# Antibody variants against a DUF3795 domain-containing protein

Target sequence: MNTELLAPCGLYCGVCGVYMTSRDNNQKLKDKLANAYGVTPEQIACKGCLSDEKFVYCQACGIRTCVMEKNYEGCHQCKDFPCKLIDDFPVPVGKKVILRSVPARKKLGTEKWVEEEENRYRCPHCSDQLFRGSRRCGSCKELVETD

Starting Fv (VH and VL, each numbered sequentially): VH: EVQLQESGPSLVKPSQTLSLTCSVTGDLDIDVYYSWIRKFPGNKLEYMGYIDYGGDTYYHPSLKSRISITRDTSKNQYYLQLNSVTTEDTATYYCARFLPNYWGQGTSVTVSS VL: DIVLTQSPATLSVTPGDSVSLSCRASQSVGLSLHWYQQKSHESPRLLIKYVPFSSSGIPSRFSGSGSGTDFTLSINSVETEDFGMYFCQQLLHYPWTFGGGTKLEIK

Backbone model:
């Protein structure tokens, strides 16, 4: 289990499009995500939220900073969850996922939670890995609903 | 390339419903949200609300009682409905794709008798 | 609601001048502030996102700075195509709000 992917906010980095694209060096998806997120393809680079190389939008994350200052592993250990930082999360699908995922990590424990997050993002038609926020499977081209 | 185009009436009478369509081409198959934003005479911008691919919406509190944002994912179209308009709803209406800045051309709507 | 106050309301300059446009927030918005340009008869164009990051394809003469409540858009060596309206927008707290704009015009 790669502990650098264990995002405190519950947005598991192992199914993040930026991480997966960087890991796989997938130039077509790099170009697509760069367009969607308003960055350059070269900026689609990430080794995980808790790593030394983070995607540009993740470098100054208030949620990660809060969790680290409280000496927690994640928001699942915080009695104030969901807090104002979560309520005002600026990406609606991301907020929706956080509100599901943090309680799931608390209930299941981290290892089981990772398995469940990876399994959740599988194409129902061909079983290939999806990334969070994808509306279409890259392999079979069928429309998908991930969240 | 992603393009957004607003369409709908340029003139609406007071008390009627304003209905606008945003047509999207060049879709990226990434779940992002689409917004309606309007610019009043005098250059004031107002963020009206958004809808995401799953159909979840946000509406500006001052509009909540009379606004509806919907979508048809098969047509890749997003709709604004604003009920009970007054002359104060006269504005240029934009659809926009949030995350990158993709704005439509805007459509000018006048509310008058 | 968070009020964004832009100053000056109008800025008259000669091409080649360097300028700074101010945006002040009524409460802290962290780094969650965007800058837009809107020229006559055009749609808004995103210049700076989540200060200080430039949007793709934006000339290097544009830069954003600041945090919290005080933000600046800088234009080094204004070009003739830069004249128009400039707006700031905050995205930290709902409702998301825009500033009243600064008009950059030829002197």
């Amino acid at each position: 289990m790669n502990t650098e992917l264990l995002a405190p906010c519950g947005l598991y980095c192992g199914v993040c499009g930026v991480y997966m694209t960087s890991r796989d060096n997938n130039q077509k998806l790099k170009d697509k995500l760069a367009n969607a997120y308003g960055v350059t393809p070269e900026q689609i680079a990430c080794k995980g939220c808790l790593s030394d190389e983070k995607f540009v939008y993740c470098q100054a994350c208030g949620i990660r900073t809060c969790v680290m200052e409280k000496n927690y592993e994640g928001c699942h250990q915080c009695k104030d969850f969901p807090c104002k930082l979560i309520d005002d999360f600026p990406v609606p699908v991301g907020k929706k996922v956080i509100l599901r995922s943090v309680p799931a990590r608390k209930k299941l424990g981290t290892e089981k939670w990772v398995e469940e997050e990876e399994n959740r993002y599988r194409c129902p038609h061909c079983s290939d890995q999806l990334f969070r926020g994808s509306r279409r499977c890259g392999s079979c081209k069928e429309l998908v609903e991930t969240d | 390339e992603v393009q957004l185009q607003e369409s709908g009436p340029s003139l609406v009478k007071p008390s009627q419903t304003l209905s606008l369509t945003c047509s999207v081409t060049g879709d990226l198959d990434i779940d992002v949200y689409y917004s309606w934003i309007r610019k009043f005479p005098g250059n004031k911008l107002e963020y009206m609300g958004y809808i995401d691919y799953g159909g979840d919406t946000y509406y500006h509190p001052s509009l909540k009682s009379r606004i509806s944002i919907t979508r048809d994912t098969s047509k890749n179209q997003y709709y604004l409905q604003l009920n009970s308009v007054t002359t104060e709803d006269t504005a240029t209406y934009y659809c926009a794709r949030f995350l990158p800045n993709y704005w439509g051309q805007g459509t000018s709507v006048t509310v008058s008798s | 609601d968070i009020v964004l106050t832009q100053s000056p309301a109008t800025l008259s300059v000669t091409p080649g001048d360097s300028v700074s446009l101010s945006c002040r927030a009524s409460q802290s918005v962290g780094l969650s502030l965007h800058w837009y340009q809107q020229k006559s008869h055009e749609s808004p164009r995103l210049l700076i996102k989540y200060v200080p990051f430039s949007s793709s394809g934006i000339p290097s003469r544009f830069s954003g700075s600041g945090s919290g409540t005080d933000f600046t858009l800088s234009i080094n060596s204004v070009e003739t195509e830069d004249f128009g309206m400039y707006f700031c927008q905050q995205l930290l707290h709902y409702p998301w709000t825009f500033g009243g704009g600064t008009k950059l015009e030829i002197k």

All structures and binding effects described here are predicted by computation rather than measured in a laboratory.

## 1. VL G30L

What does leucine in place of this CDR-L1 glycine do to the starting design?

Result: The mutation is expected to enhance affinity. Gly30 has no stable contact, and Leu30 only grazes target Gly62. Elsewhere, VH Arg97 gains a hydrogen bond to target Asn35, and VL His93 packs against target Lys84, so the benefit may be indirect. This variant becomes the template, the best design so far, on which further mutations are made.

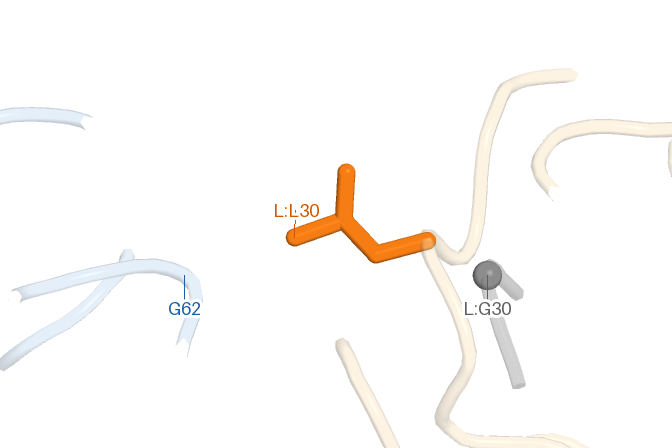
VL G30L near target Gly62, with the old side chain gray, the new one orange and target residues blue. Here and below, any dashes link polar atoms that lie close in one sampled model; a bond that most other predictions lack is treated as absent in the text.

## 2. VH P100L

How does replacing this CDR-H3 proline with leucine affect binding?

Result: The variant comes out far ahead in the prediction and becomes the template. Neither residue steadily touches the target. VH Phe98 gains packing on target Val91, and VH Asp52 and Asp56 gain contacts with target Lys96, while VL Tyr94 loses a hydrogen bond to target Phe89's backbone. Removing proline's backbone constraint may let the loop settle more favorably.

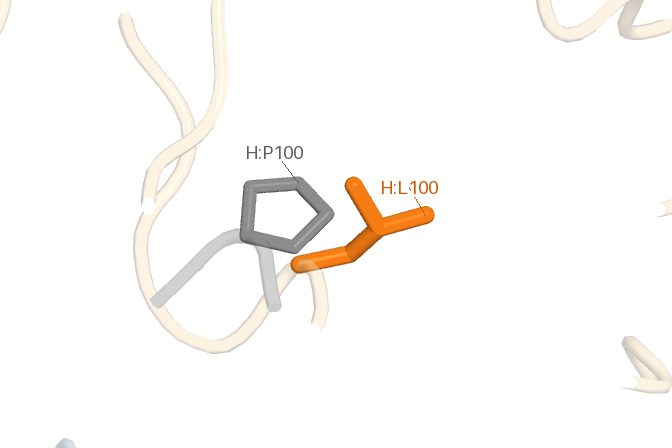
VH P100L, with no target residue near enough to be drawn.

## 3. VH Y50L + VL F53L

What if an aromatic residue in each of CDR-H2 and CDR-L2 becomes leucine?

Result: The pair is predicted to impair binding and is dropped. VH Leu50 packs on target Pro92 as tyrosine does, while VL residue 53 shifts from target Gln59 to Val56. VH Tyr33 loses its hydrogen bond to target Pro90's backbone. Flat rings may fit these surfaces better, but the mutations' effects cannot be separated.

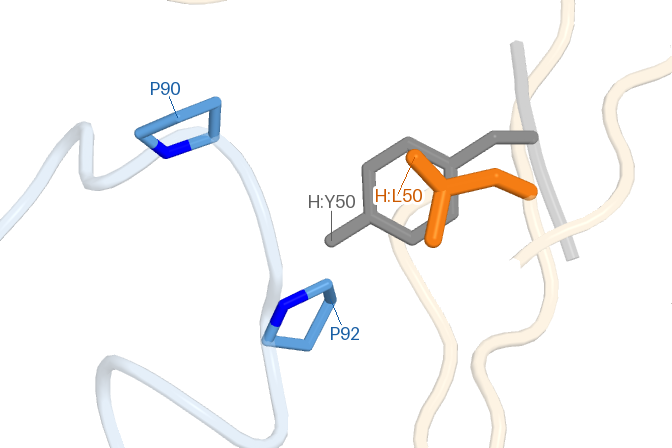
VH Y50L beside target Pro90 and Pro92.

## 4. VH D29L

What follows when this CDR-H1 aspartate turns hydrophobic?

Result: Affinity is expected to fall sharply, so the template stands. Asp29 forms a salt bridge with target Arg136 and a backbone hydrogen bond with Arg135. Leucine gives up both and packs against target Leu29, Lys32, Leu33 and Phe131. The new packing apparently cannot replace the polar attachment to the arginine-bearing loop.

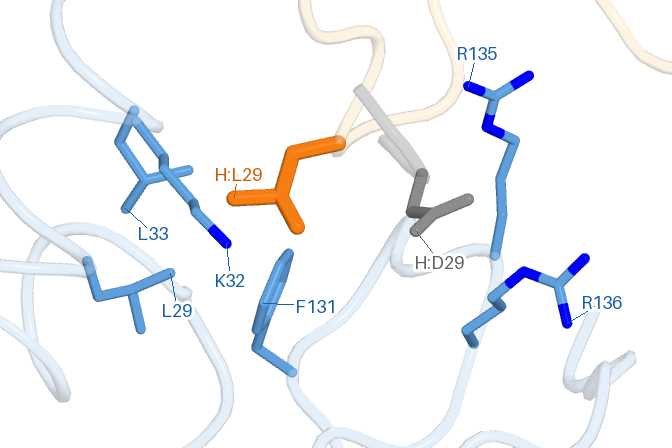
VH D29L with target Leu29, Lys32, Leu33, Phe131, Arg135 and Arg136.

## 5. VH D29E + VL F53T

How does a longer acid in CDR-H1 fare alongside threonine in CDR-L2?

Result: This variant comes out behind in the prediction and is not kept. VH Glu29 retains the backbone bond to target Arg135 but pairs with Lys32 instead of Arg136. VL Thr53 only brushes target Val56 and Gln59, whereas phenylalanine packs on Gln59. Either the redirected charge or the lost ring could be responsible.

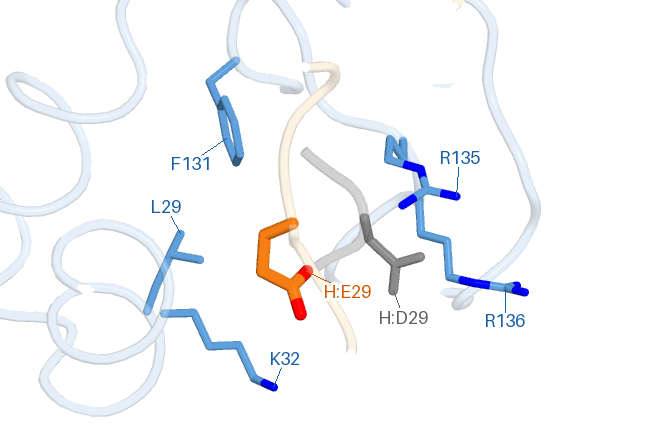
VH D29E with target Leu29, Lys32, Phe131, Arg135 and Arg136.

## 6. VH D27S

What happens when another CDR-H1 aspartate becomes serine?

Result: The mutation is predicted to be tolerated, with no gain, and the template stays. Asp27's salt bridge to target Arg135 disappears, and serine forms no lasting contact. That bridge seems dispensable, perhaps because water competes well for both charges.

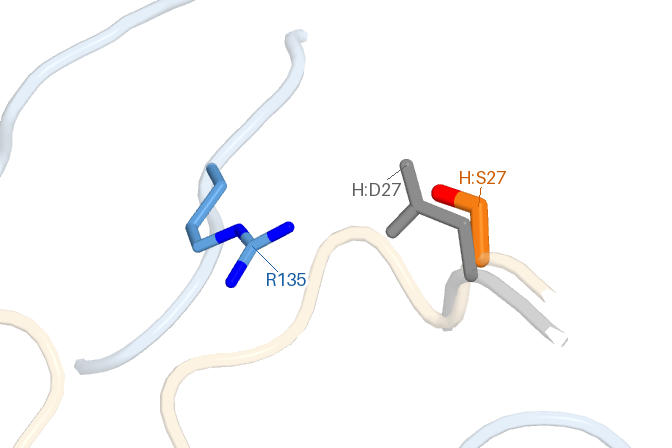
VH D27S near target Arg135.

## 7. VH R97F + VL H93W

What do new aromatic side chains in CDR-H3 and CDR-L3 change?

Result: Predicted binding is about level, and neither mutation is adopted. VH Phe97 trades arginine's hydrogen bonds to target Asn35 for packing on Ala36. VL Trp93 loses histidine's hydrogen bond to target Asp88 but packs along helical Lys84, Leu85 and Asp88. Added packing may offset the lost polar contacts.

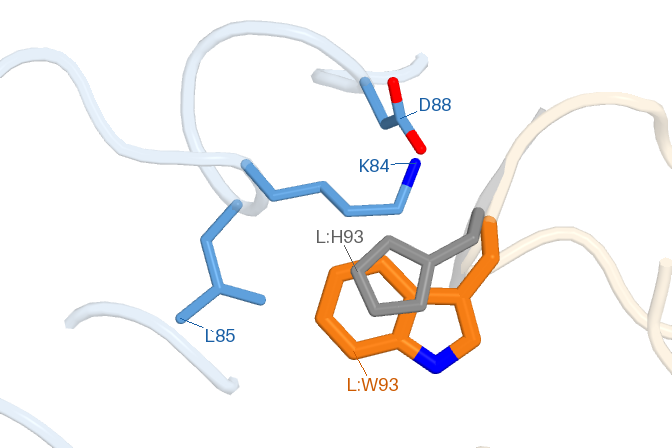
VL H93W against target Lys84, Leu85 and Asp88.

## 8. VH Y33P

How does proline fare in place of this CDR-H1 tyrosine?

Result: Affinity is expected to hold steady, leaving the template unchanged. Proline still packs on target Pro92 but cannot supply tyrosine's hydrogen bond to the Pro90 backbone, suggesting that this bond contributes little.

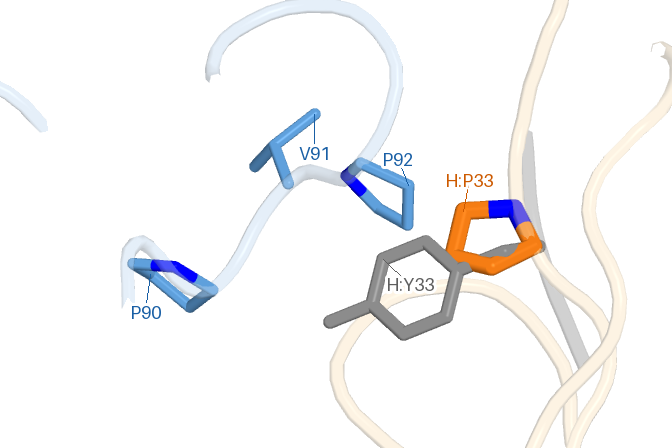
VH Y33P beside target Pro90, Val91 and Pro92.

## 9. VH R97Y

What does tyrosine do in place of this CDR-H3 arginine?

Result: The prediction puts this variant roughly even with the template, which stays. Tyr97 packs on target Ala36 and gives up arginine's hydrogen bonds to Asn35. VH Tyr102 gains a bond to Asn35, possibly compensating, while VH Ile30 loses packing on that helix. A positive charge appears unnecessary here.

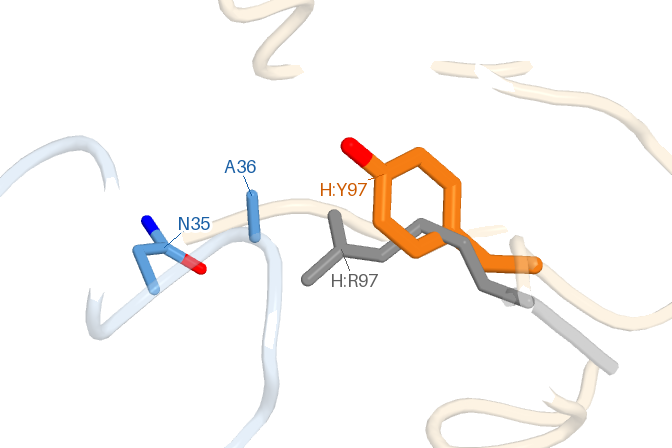
VH R97Y next to target Asn35 and Ala36.

## 10. VH D52M + VL F53L

What comes of methionine in CDR-H2 combined with leucine in CDR-L2?

Result: The combination is expected to reduce affinity and is set aside. VH Met52 keeps aspartate's packing on target Pro92 and adds Val93, but forfeits the salt bridge to Lys96. VL Leu53 again moves from target Gln59 to Val56. The lost charge pair is a plausible cause, though F53L appears in another unfavorable variant too.

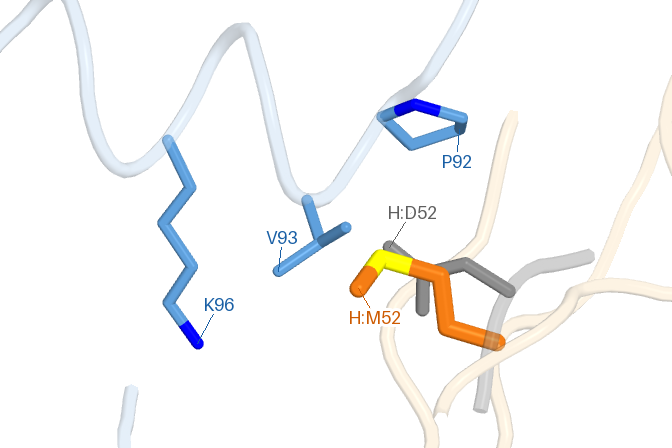
VH D52M with target Pro92, Val93 and Lys96.

## 11. VH F98E + VL W96F

How does the design respond to an acid in CDR-H3 and a smaller ring in CDR-L3?

Result: These mutations are predicted to be severely damaging and are discarded. VH Phe98 packs among target Tyr37, Tyr57 and Val91, whereas glutamate makes only glancing contact with Ala36, Tyr37 and Val91. VL Phe96 preserves tryptophan's packing on target Pro90. A charge in a hydrophobic patch is the likelier culprit, although neither mutation is tested alone.

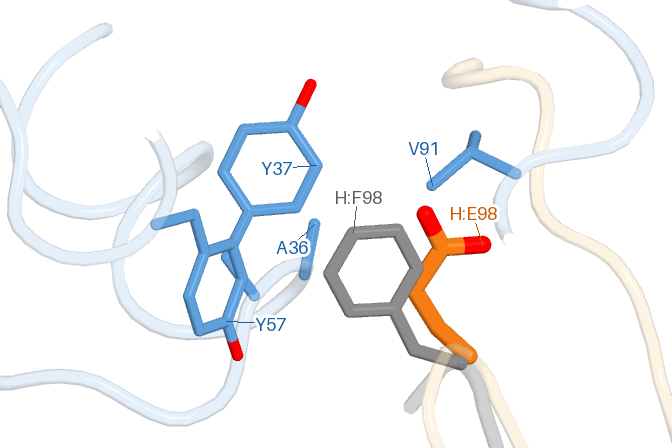
VH F98E with target Ala36, Tyr37, Tyr57 and Val91.

## 12. VH L99V

What is the effect of shortening this CDR-H3 leucine to valine?

Result: The variant falls far behind in the prediction, so leucine stays. Leu99 spans target Tyr57 and Pro90, but valine reaches only Tyr57. VH Asp52 also loses its salt bridge to target Lys96. Hydrophobicity alone seems insufficient: the side chain probably needs the length to touch both surfaces.

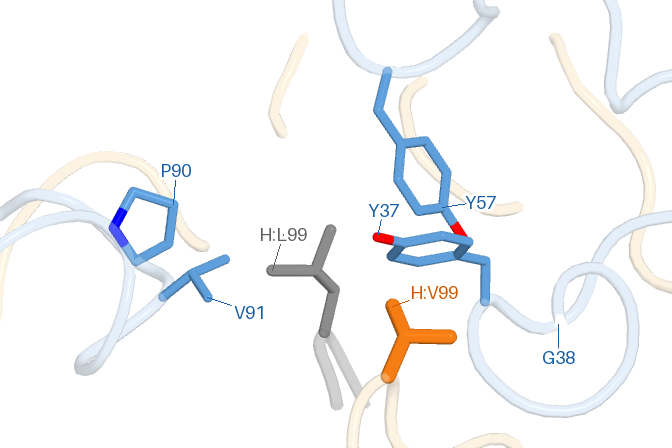
VH L99V with target Tyr37, Gly38, Tyr57, Pro90 and Val91.

## 13. VL Y94E

What happens if this CDR-L3 tyrosine becomes glutamate?

Result: The change is predicted to impair binding greatly and is not retained. Tyr94 packs on target Asp88 and hydrogen-bonds to it through the backbone. Glutamate keeps the packing but loses the bond and brings two negative charges together. Repulsion probably unsettles the area, where VH Leu99 also loses target Pro90.

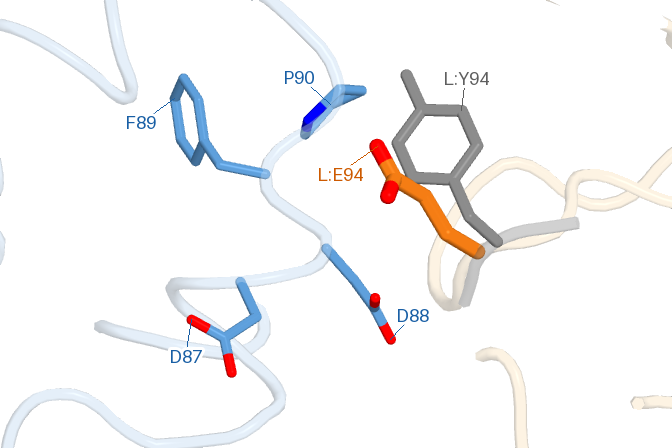
VL Y94E with target Asp87, Asp88, Phe89 and Pro90.

## 14. VH N101I + VL P52K

How do isoleucine in CDR-H3 and lysine in CDR-L2 fare together?

Result: The pair is predicted to be advantageous and becomes the template. VH Asn101 hydrogen-bonds to target Tyr57 and the Tyr37 backbone; isoleucine instead packs on Tyr37 while keeping contact with Gly38. Neither residue at VL position 52 has a steady contact, but neighboring Phe53 gains packing on target Val56. Better hydrophobic coverage or a reshaped CDR-L2 could explain the gain.

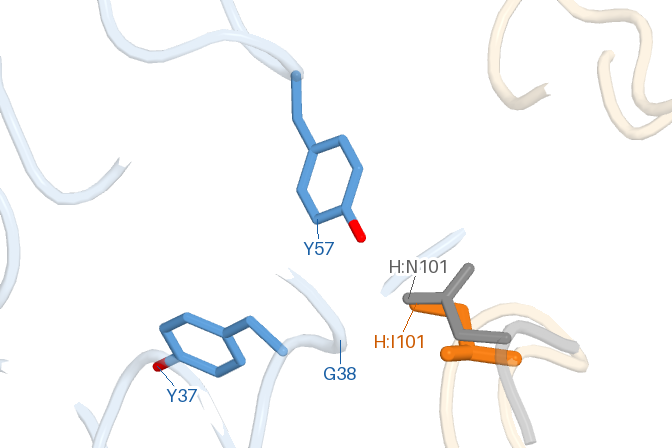
VH N101I with target Tyr37, Gly38 and Tyr57.

## 15. VH Y33D

What does aspartate do in place of the CDR-H1 tyrosine?

Result: It is predicted to be tolerated without benefit, so the template stands. Like proline, aspartate keeps contact with target Pro92 and loses the hydrogen bond to Pro90's backbone. This position appears to accept very different side chains.

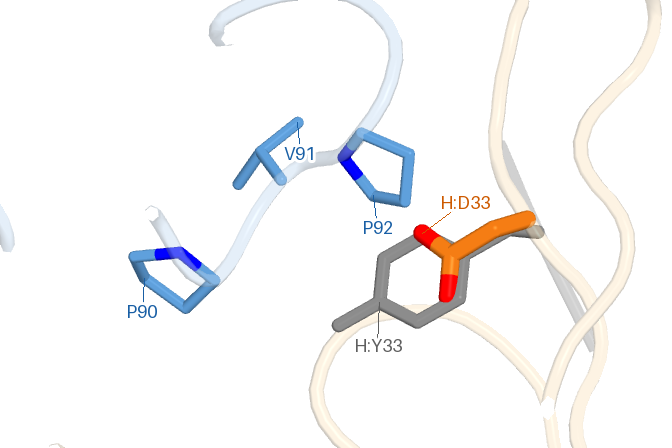
VH Y33D beside target Pro90, Val91 and Pro92.

## The resulting design and the target's preferences

The best design carries VH P100L + VH N101I + VL G30L + VL P52K. It comes out far ahead of the start in the prediction, with a confidently modelled interface.

Final sequence: VH: EVQLQESGPSLVKPSQTLSLTCSVTGDLDIDVYYSWIRKFPGNKLEYMGYIDYGGDTYYHPSLKSRISITRDTSKNQYYLQLNSVTTEDTATYYCARFLLIYWGQGTSVTVSS VL: DIVLTQSPATLSVTPGDSVSLSCRASQSVLLSLHWYQQKSHESPRLLIKYVKFSSSGIPSRFSGSGSGTDFTLSINSVETEDFGMYFCQQLLHYPWTFGGGTKLEIK

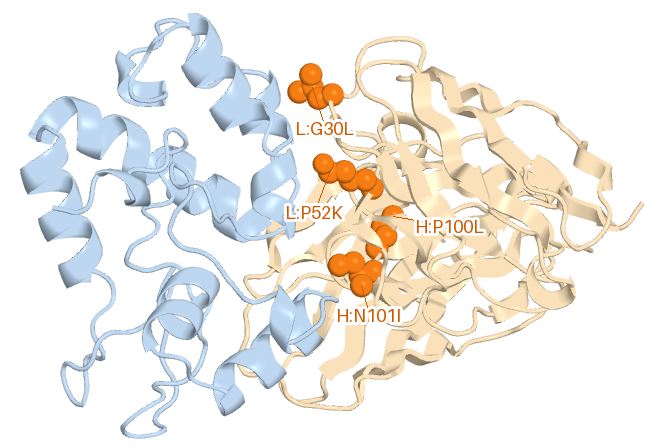
The final complex, with the target pale blue, the binder pale orange and side chains that differ from the start as orange spheres.

The predictions favor a hydrophobic CDR-H3 against target Tyr37, Tyr57, Pro90 and Val91: phenylalanine at VH 98, leucine's reach at VH 99, and isoleucine at VH 101, tested only with VL Lys52. Leucine is also favored at VH 100 and VL 30, despite little direct contact.

Around that core, they favor VH Asp29 facing target Arg135 and Arg136, and VL Tyr94 against target Asp88. Paired mutations give weaker support for keeping VH Asp52 opposite target Lys96 and aromatic rings at VH 50 and VL 53. VH 27, 33 and 97 accept the substitutions tried.

The predictions argue against shortening VH Leu99, making VH 29 hydrophobic, and placing an acid beside target Asp88 or, probably, within the hydrophobic core.